Interviewer: The target is a bacterial YhcG N-terminal domain-containing protein, with this sequence: MKLEIKKDIYEEIHELLSKARQNIISNINSTMTKTYFLIGKRIVEEEQNGNKRAEYGKNLIKILSKKLTKEFGKGFSETNLEQMRKFFKVYGRGCCKLMIFIINL

The starting minibinder is: SPDDERSDKFTMRIIIKLFDEYEKRSKNPEVRRLAKAYKREAERVKRRVKDLSEKEFREKVDEFADKLFELKRLAQ

Predicted structure:
């Protein structure tokens, strides 16, 4: 004789908790994607406004990387900040489809 | 150029991550299946970015953006 096995209460609660964890992680990832875009935007804007201070322009990303790493930890290396800057320069102006998707996450 | 290649790879990492989120989070099995396939396609493009002209790469990015909008609609 075989009994039909229904999902028990533990499995239902486990599924609820797992989905909640995944939703939280996904919201963090979507927020960080928007944030990287906006960081790049602010770097580009600052460079455009600071063109008469050559040393400031050369050192902007280095200074930001040190300060952001100290306060927020990993993820703000000079290489990562340069990539955020370049991402905005390529896709942040006009009506780029990828940028529209990211903004409306 | 090496700077352009690095920037194009960064763009593809963003796109791949977005498809990965749909693959892992969507309740819709069709969305999960499509997202997995689109992620693999994006990974292939990422490996070959240096072989693409600027115009060809921008066209690929637009195609991936269309696929992301498709997944968003289906995932509702």
């Amino acid at each position: 004789m075989k009994l039909e096995i229904k999902k028990d209460i533990y499995e239902e609660i486990h599924e609820l908790l797992s989905k909640a964890r995944q939703n939280i992680i996904s919201n963090i990832n979507s927020t960080m994607t928007k944030t990287y875009f906006l960081i790049g935007k602010r770097i580009v804007e600052e460079e455009q406004n600071g063109n008469k201070r050559a040393e400031y322009g050369k050192n902007l990303i280095k200074i930001l990387s040190k300060k952001l790493t100290k306060e927020f930890g990993k993820g703000f290396s000079e290489t990562n900040l340069e990539q955020m800057r370049k991402f905005f320069k390529v896709y942040g102006r006009g009506c780029c489809k990828l940028m529209i998707f990211i903004i409306n996450l | 150029s090496p700077d352009d290649e690095r920037s194009d790879k960064f763009t593809m990492r963003i796109i791949i991550k977005l498809f990965d989120e749909y693959e892992k989070r969507s309740k819709n099995p069709e969305v999960r299946r499509l997202a997995k396939a689109y992620k693999r396609e994006a990974e292939r493009v990422k490996r070959r970015v240096k072989d693409l002209s600027e115009k060809e790469f921008r066209e690929k990015v637009d195609e991936f953006a269309d696929k992301l909008f498709e997944l968003k609609r289906l995932a509702q």

Every structure and binding outcome discussed here is a computational prediction, not a measurement.

The first mutant changes binder threonine 11 to arginine and arginine 25 to glutamate. What happens?

Designer: The modelled interface deteriorates, so the starting design remains the incumbent, the best so far. On binder helix 1, Thr11 rests against target Phe87 and Tyr91, while Arg25 hydrogen-bonds to target Asn23 and Ser26. The mutant cannot be placed reliably, and neither edit can be blamed alone.

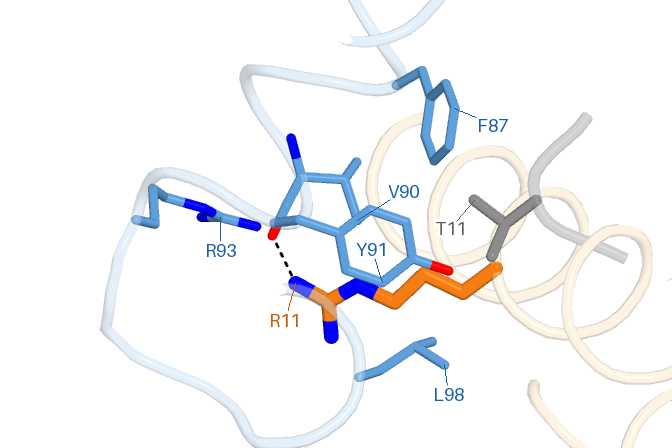
Binder threonine 11 to arginine, with the old side chain gray, the new one orange, and target residues including Phe87 and Tyr91 blue. Only one of the repeated predictions is pictured each time, with dashes for its possible hydrogen bonds; the text follows the consensus of the predictions, so the two can differ.

Interviewer: What about binder isoleucine 14 to glutamine?

Designer: The modelled interface improves greatly, making this the incumbent. Ile14, on helix 1, only grazes target Thr33 and Ile102. Glutamine hydrogen-bonds to target Thr33 and lies against it and Phe87, so its amide probably supplies a partner for the threonine hydroxyl. Binder Phe10 and Leu18 also gain contacts, although hydrogen bonds from binder Glu21 and Lys72 are lost.

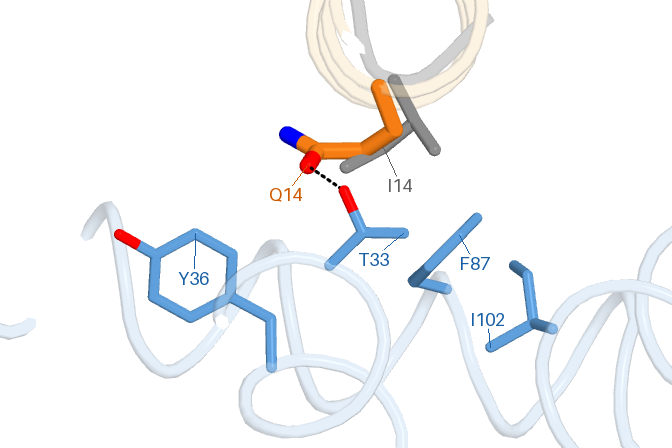
Binder isoleucine 14 to glutamine, with target Thr33, Tyr36, Phe87 and Ile102.

Interviewer: And binder phenylalanine 10 to tryptophan, with arginine 25 to asparagine?

Designer: The pair is predicted to strengthen binding, and both edits carry forward. On helix 1, the larger ring of Trp10 keeps target Tyr36, Gln83 and Phe87 and adds Met84. Binder Asn25 still touches target Ser26, and hydrogen-bonds to its backbone and to target Gln22. Either edit could account for the gain, which comes despite binder Arg13 losing its hydrogen bond to target Gln83.

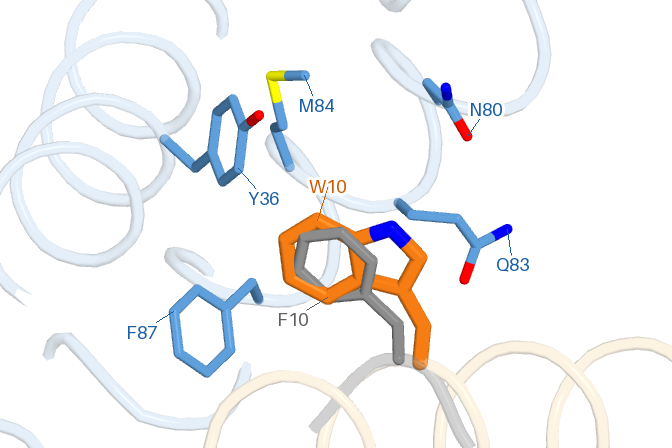
Binder phenylalanine 10 to tryptophan, with target Tyr36, Gln83, Met84 and Phe87.

Interviewer: How does the binder fare with glutamate 21 to aspartate and leucine 68 to arginine?

Designer: The modelled interface deteriorates sharply, and the incumbent stays. Its Glu21, on helix 1, hydrogen-bonds to the target backbone from Ile28 to Ser30, and its Leu68, on helix 3, leans on target Phe101. Shorter reach or a charge in a hydrophobic contact might be responsible, but there is no dependable model of this complex to tell.

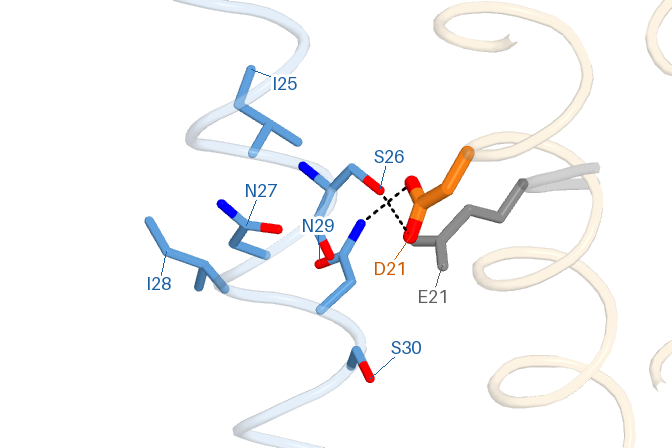
Binder glutamate 21 to aspartate, with target Ile25 through Ser30.

Interviewer: What does binder leucine 68 to tyrosine do alone?

Designer: It is predicted to weaken binding greatly and is dropped. With the leucine against target Phe101 replaced, the binder has no convincing placement. A rigid ring with a hydroxyl may fit this spot poorly.

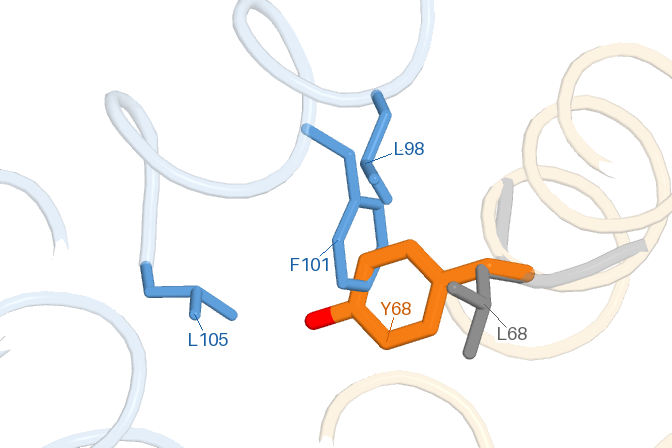
Binder leucine 68 to tyrosine, laid onto the earlier design's pose, with target Leu98, Phe101 and Leu105.

Interviewer: What about binder arginine 6 to glutamate and glutamate 21 to alanine?

Designer: Predicted binding is about the same, so the incumbent stands. Binder position 6 only skims target Gln83 either way. Ala21 touches target Ser26 but gives up glutamate's hydrogen bonds, while binder Trp10 gains one to target Asn80. Such gains may compensate, or the glutamate may matter less than its contacts suggest.

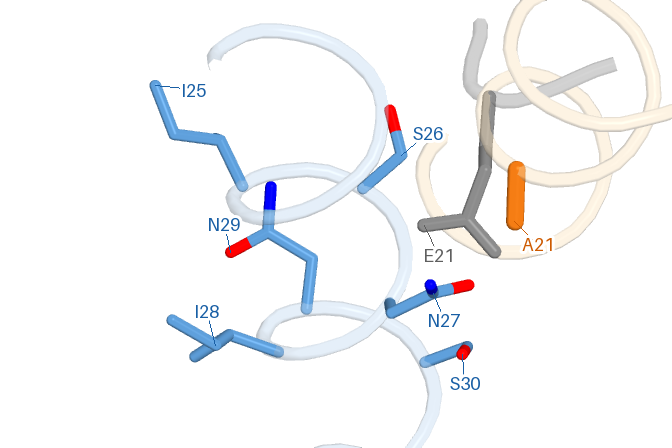
Binder glutamate 21 to alanine, with target Ile25 through Ser30.

Interviewer: And binder aspartate 3 to histidine, with isoleucine 15 to leucine?

Designer: The modelled interface holds level, and neither helix 1 edit is kept. Asp3 hardly reaches target Lys86, and histidine finds no lasting partner. Leu15 meets target Leu98 as isoleucine does, consistent with their similar size and hydrophobicity.

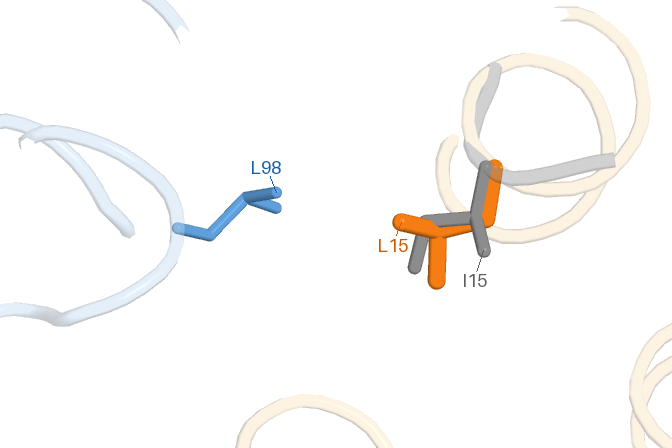
Binder isoleucine 15 to leucine, with target Leu98.

Interviewer: What comes of binder serine 7 to phenylalanine and lysine 17 to glycine?

Designer: The modelled interface improves, and this mutant becomes the incumbent. On helix 1, Ser7 touches only target Lys86, whereas phenylalanine also spreads across Gln83, Phe87, Val90 and Tyr91. Binder Gly17 loses lysine's packing against target Asn29 but keeps the backbone hydrogen bond. Covering that largely hydrophobic patch is the likelier cause, though the edits are not separated.

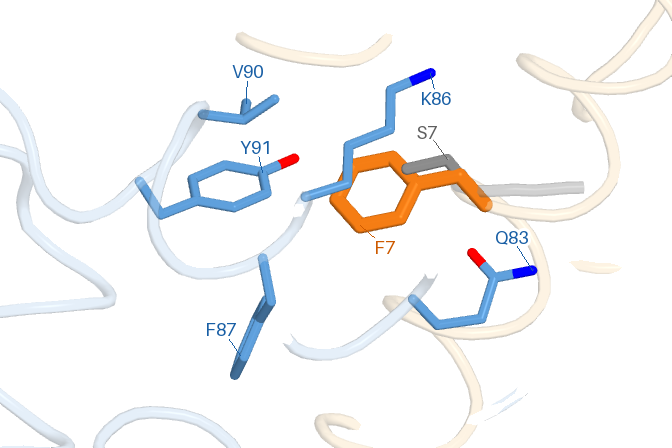
Binder serine 7 to phenylalanine, with target Gln83, Lys86, Phe87, Val90 and Tyr91.

Interviewer: How about binder aspartate 4 to glutamate and threonine 11 to valine?

Designer: There is little change in predicted binding, and the incumbent remains. Early in helix 1, Asp4 forms a salt bridge with target Lys86, which glutamate merely brushes. Valine, shaped much like threonine, preserves the contact with target Tyr91.

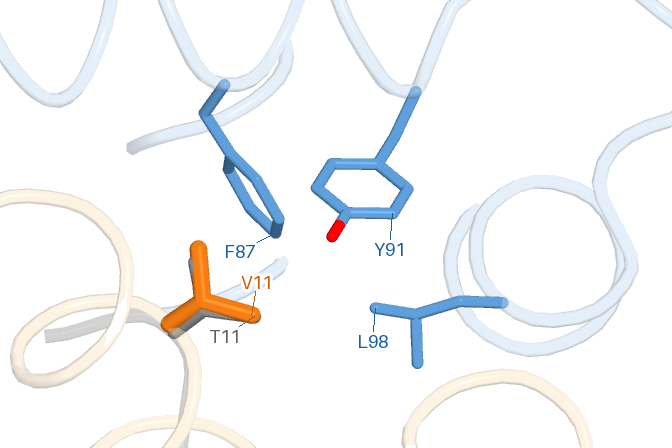
Binder threonine 11 to valine, with target Phe87, Tyr91 and Leu98.

Interviewer: And if binder aspartate 4 to glutamate comes with glutamate 21 to aspartate?

Designer: The modelled interface is about as good as before, and neither edit is adopted. The salt bridge to target Lys86 goes again, while binder Asp21 still hydrogen-bonds to target Asn29 and Ser30. This tolerance suggests that binder Arg68 is the problem in the earlier pairing with Asp21, though the incumbent has since changed.

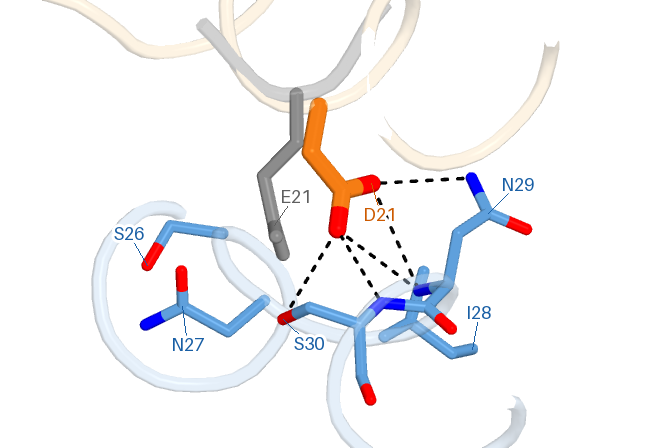
Binder glutamate 21 to aspartate, with target Ser26 through Ser30.

Interviewer: What about binder phenylalanine 7 to methionine and glutamine 14 to lysine?

Designer: Together they are predicted to weaken binding substantially, so both are discarded. Met7 retains target Lys86, Phe87 and Tyr91 but loses Gln83 and Val90. Lys14 lies against target Thr33 and Tyr36 without glutamine's hydrogen bond. Reduced coverage and a charge replacing a neutral amide could both contribute.

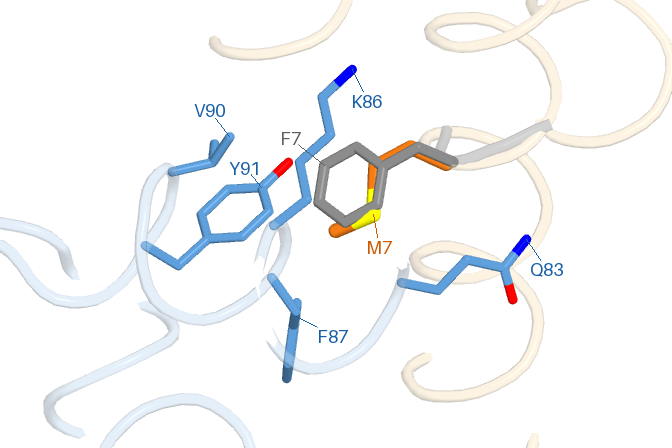
Binder phenylalanine 7 to methionine, with target Gln83, Lys86, Phe87, Val90 and Tyr91.

Interviewer: What happens with binder tryptophan 10 to serine and aspartate 66 to tyrosine?

Designer: The modelled interface deteriorates severely, leaving the incumbent in place. No trustworthy arrangement of the complex emerges. Serine is presumably too small to cover tryptophan's patch around target Met84 and Phe87, and tyrosine cannot reproduce the salt bridge from Asp66, on binder helix 3, to target Lys97.

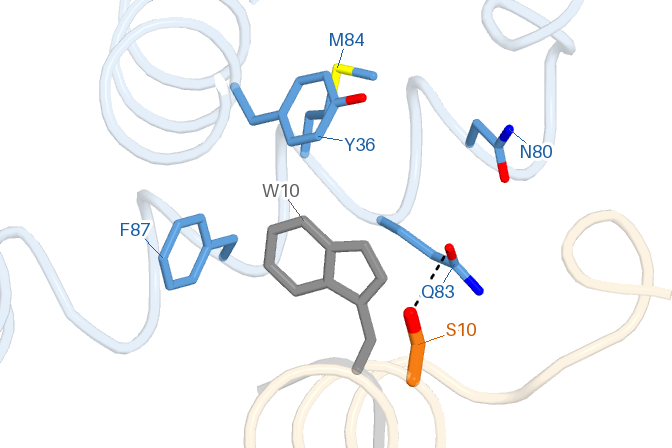
Binder tryptophan 10 to serine, with target Tyr36, Gln83, Met84 and Phe87.

Interviewer: And binder tryptophan 10 to leucine, with aspartate 20 to threonine?

Designer: This mutant is predicted to weaken binding greatly and is set aside. Leu10 reaches target Tyr36 and Gln83 but no longer Met84 or Phe87. Binder position 20 scarcely meets target Asn29 with either residue, so losing the broad ring is the more plausible cause.

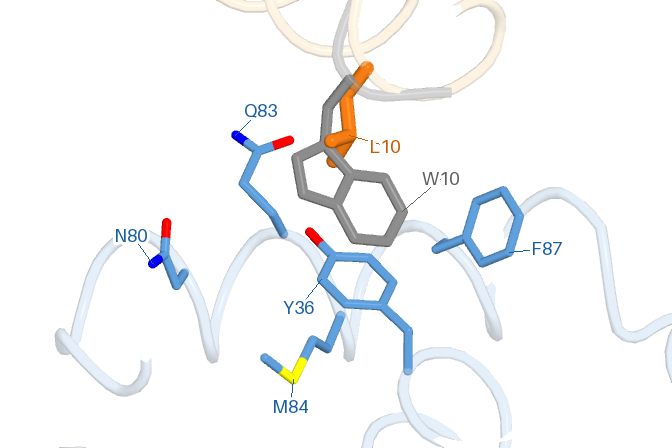
Binder tryptophan 10 to leucine, with target Tyr36, Gln83, Met84 and Phe87.

Interviewer: How do binder aspartate 62 to tyrosine and leucine 68 to serine fare?

Designer: The modelled interface deteriorates markedly, and the incumbent stays. On its helix 3, Asp62 sits against target Lys97 and Leu68 against target Phe101. The edits remove a negative charge beside the lysine and a hydrophobic partner for the ring. Either might matter, but the mutant's placement is too uncertain to interpret.

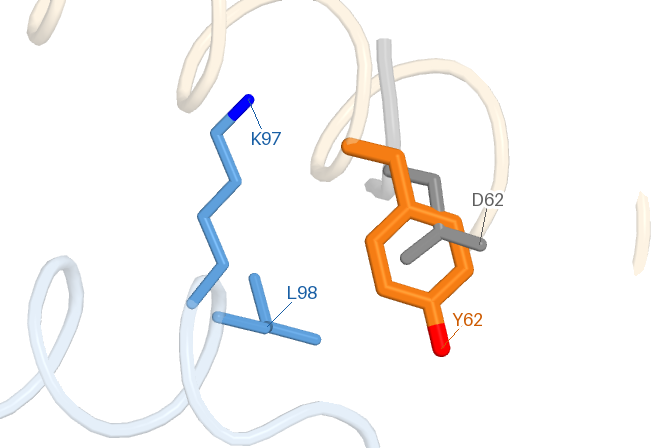
Binder aspartate 62 to tyrosine, with target Lys97 and Leu98.

Interviewer: What about binder arginine 58 to methionine and alanine 65 to glutamate?

Designer: Binding is predicted to weaken sharply, so neither helix 3 edit survives. Met58 keeps arginine's contact with target Tyr91. Glu65 touches target Lys97 and Leu98, as alanine does, and adds a hydrogen bond to the latter's backbone. However, binder Ile15 and Val61 both lose target Leu98, suggesting that the larger, charged side chain disturbs this hydrophobic cluster.

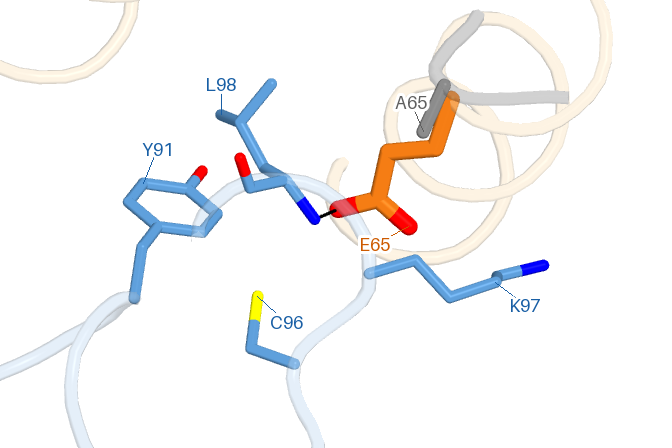
Binder alanine 65 to glutamate, with target Tyr91, Cys96, Lys97 and Leu98.

Interviewer: And binder aspartate 4 to asparagine?

Designer: Predicted binding is essentially unchanged, and the incumbent is retained. A hydrogen bond to target Lys86 replaces the salt bridge, so the charge seems dispensable.

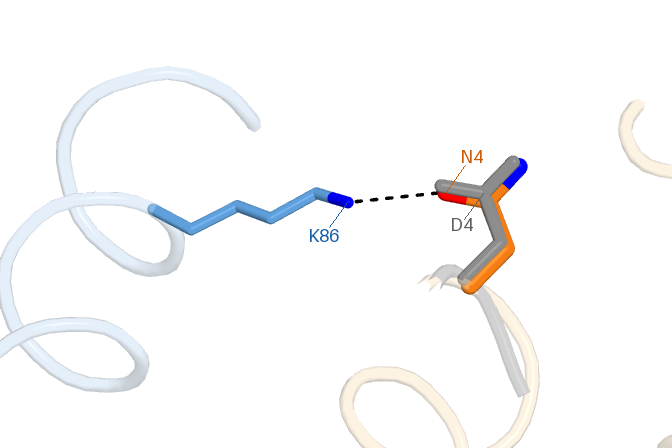
Binder aspartate 4 to asparagine, with target Lys86.

Interviewer: What does binder leucine 18 to serine do?

Designer: The modelled interface deteriorates greatly, and the edit is dropped. Leu18, on helix 1, spans target Ser30, Thr33 and Phe101. Serine makes no consistent contact, and binder Tyr22 also loses target Phe101. The small polar side chain probably leaves a gap.

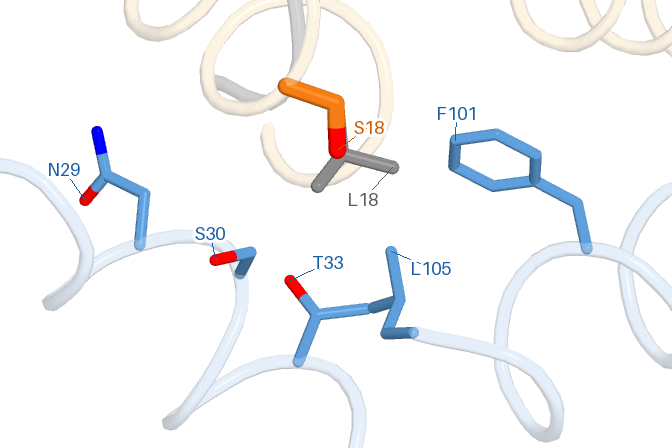
Binder leucine 18 to serine, with target Ser30, Thr33 and Phe101.

Interviewer: And binder leucine 18 to phenylalanine, with leucine 68 to glycine?

Designer: The pair is predicted to weaken binding and is not kept. Phe18 touches target Phe101 and Leu105 but leaves Ser30 and Thr33, while Gly68 makes only glancing contact with target Phe101. Both changes may loosen the packing. The contacts do not explain why this loss is milder than in the other mutants at binder position 68.

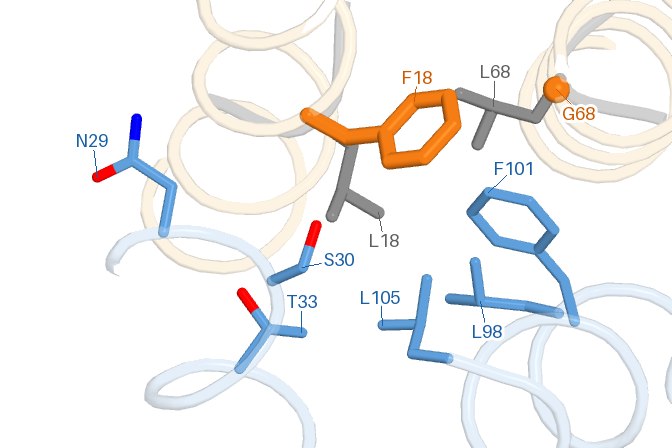
Binder leucine 18 to phenylalanine and leucine 68 to glycine, with target Ser30, Thr33, Phe101 and Leu105.

Interviewer: Which design is best overall?

Designer: The incumbent, whose modelled interface is confidently placed and greatly improved over the start. It carries serine 7 to phenylalanine, phenylalanine 10 to tryptophan, isoleucine 14 to glutamine, lysine 17 to glycine and arginine 25 to asparagine.

Its sequence is: SPDDERFDKWTMRQIIGLFDEYEKNSKNPEVRRLAKAYKREAERVKRRVKDLSEKEFREKVDEFADKLFELKRLAQ

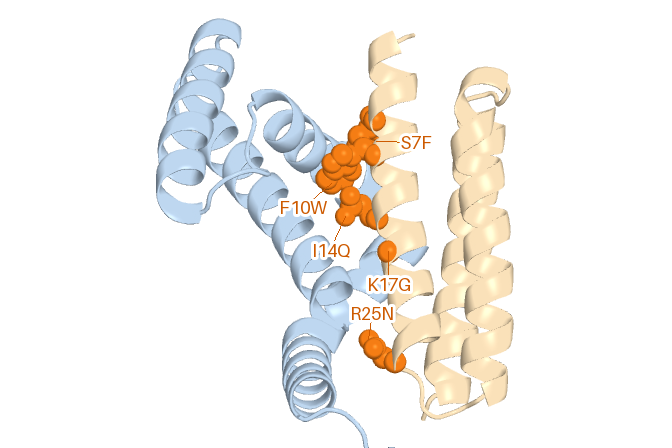
The whole final complex, with the target pale blue, the binder pale orange and side chains that differ from the start as orange spheres.

Interviewer: What does this target want from a binder?

Designer: The predictions favor large aromatics at binder positions 7 and 10, covering the surface around target Phe87, although that evidence comes from paired edits. The clearest single gain is glutamine at binder position 14, a neutral hydrogen-bonding partner for target Thr33. They also favor leucines at binder positions 18 and 68 against target Phe101, and probably a small residue at 65 beside target Leu98. Binder Asp62 and Asp66, by target Lys97, are prudent to keep, though neither is changed alone.

Binder positions 4 and 21 appear tolerant despite their polar contacts, and conservative swaps at 11 and 15 make little predicted difference. The predictions argue against serine at binder position 18 and tyrosine at 68. Less directly, they disfavor the other replacements tried for those leucines, giving up the rings at 7 and 10, or introducing charge at 11, 14 or 65.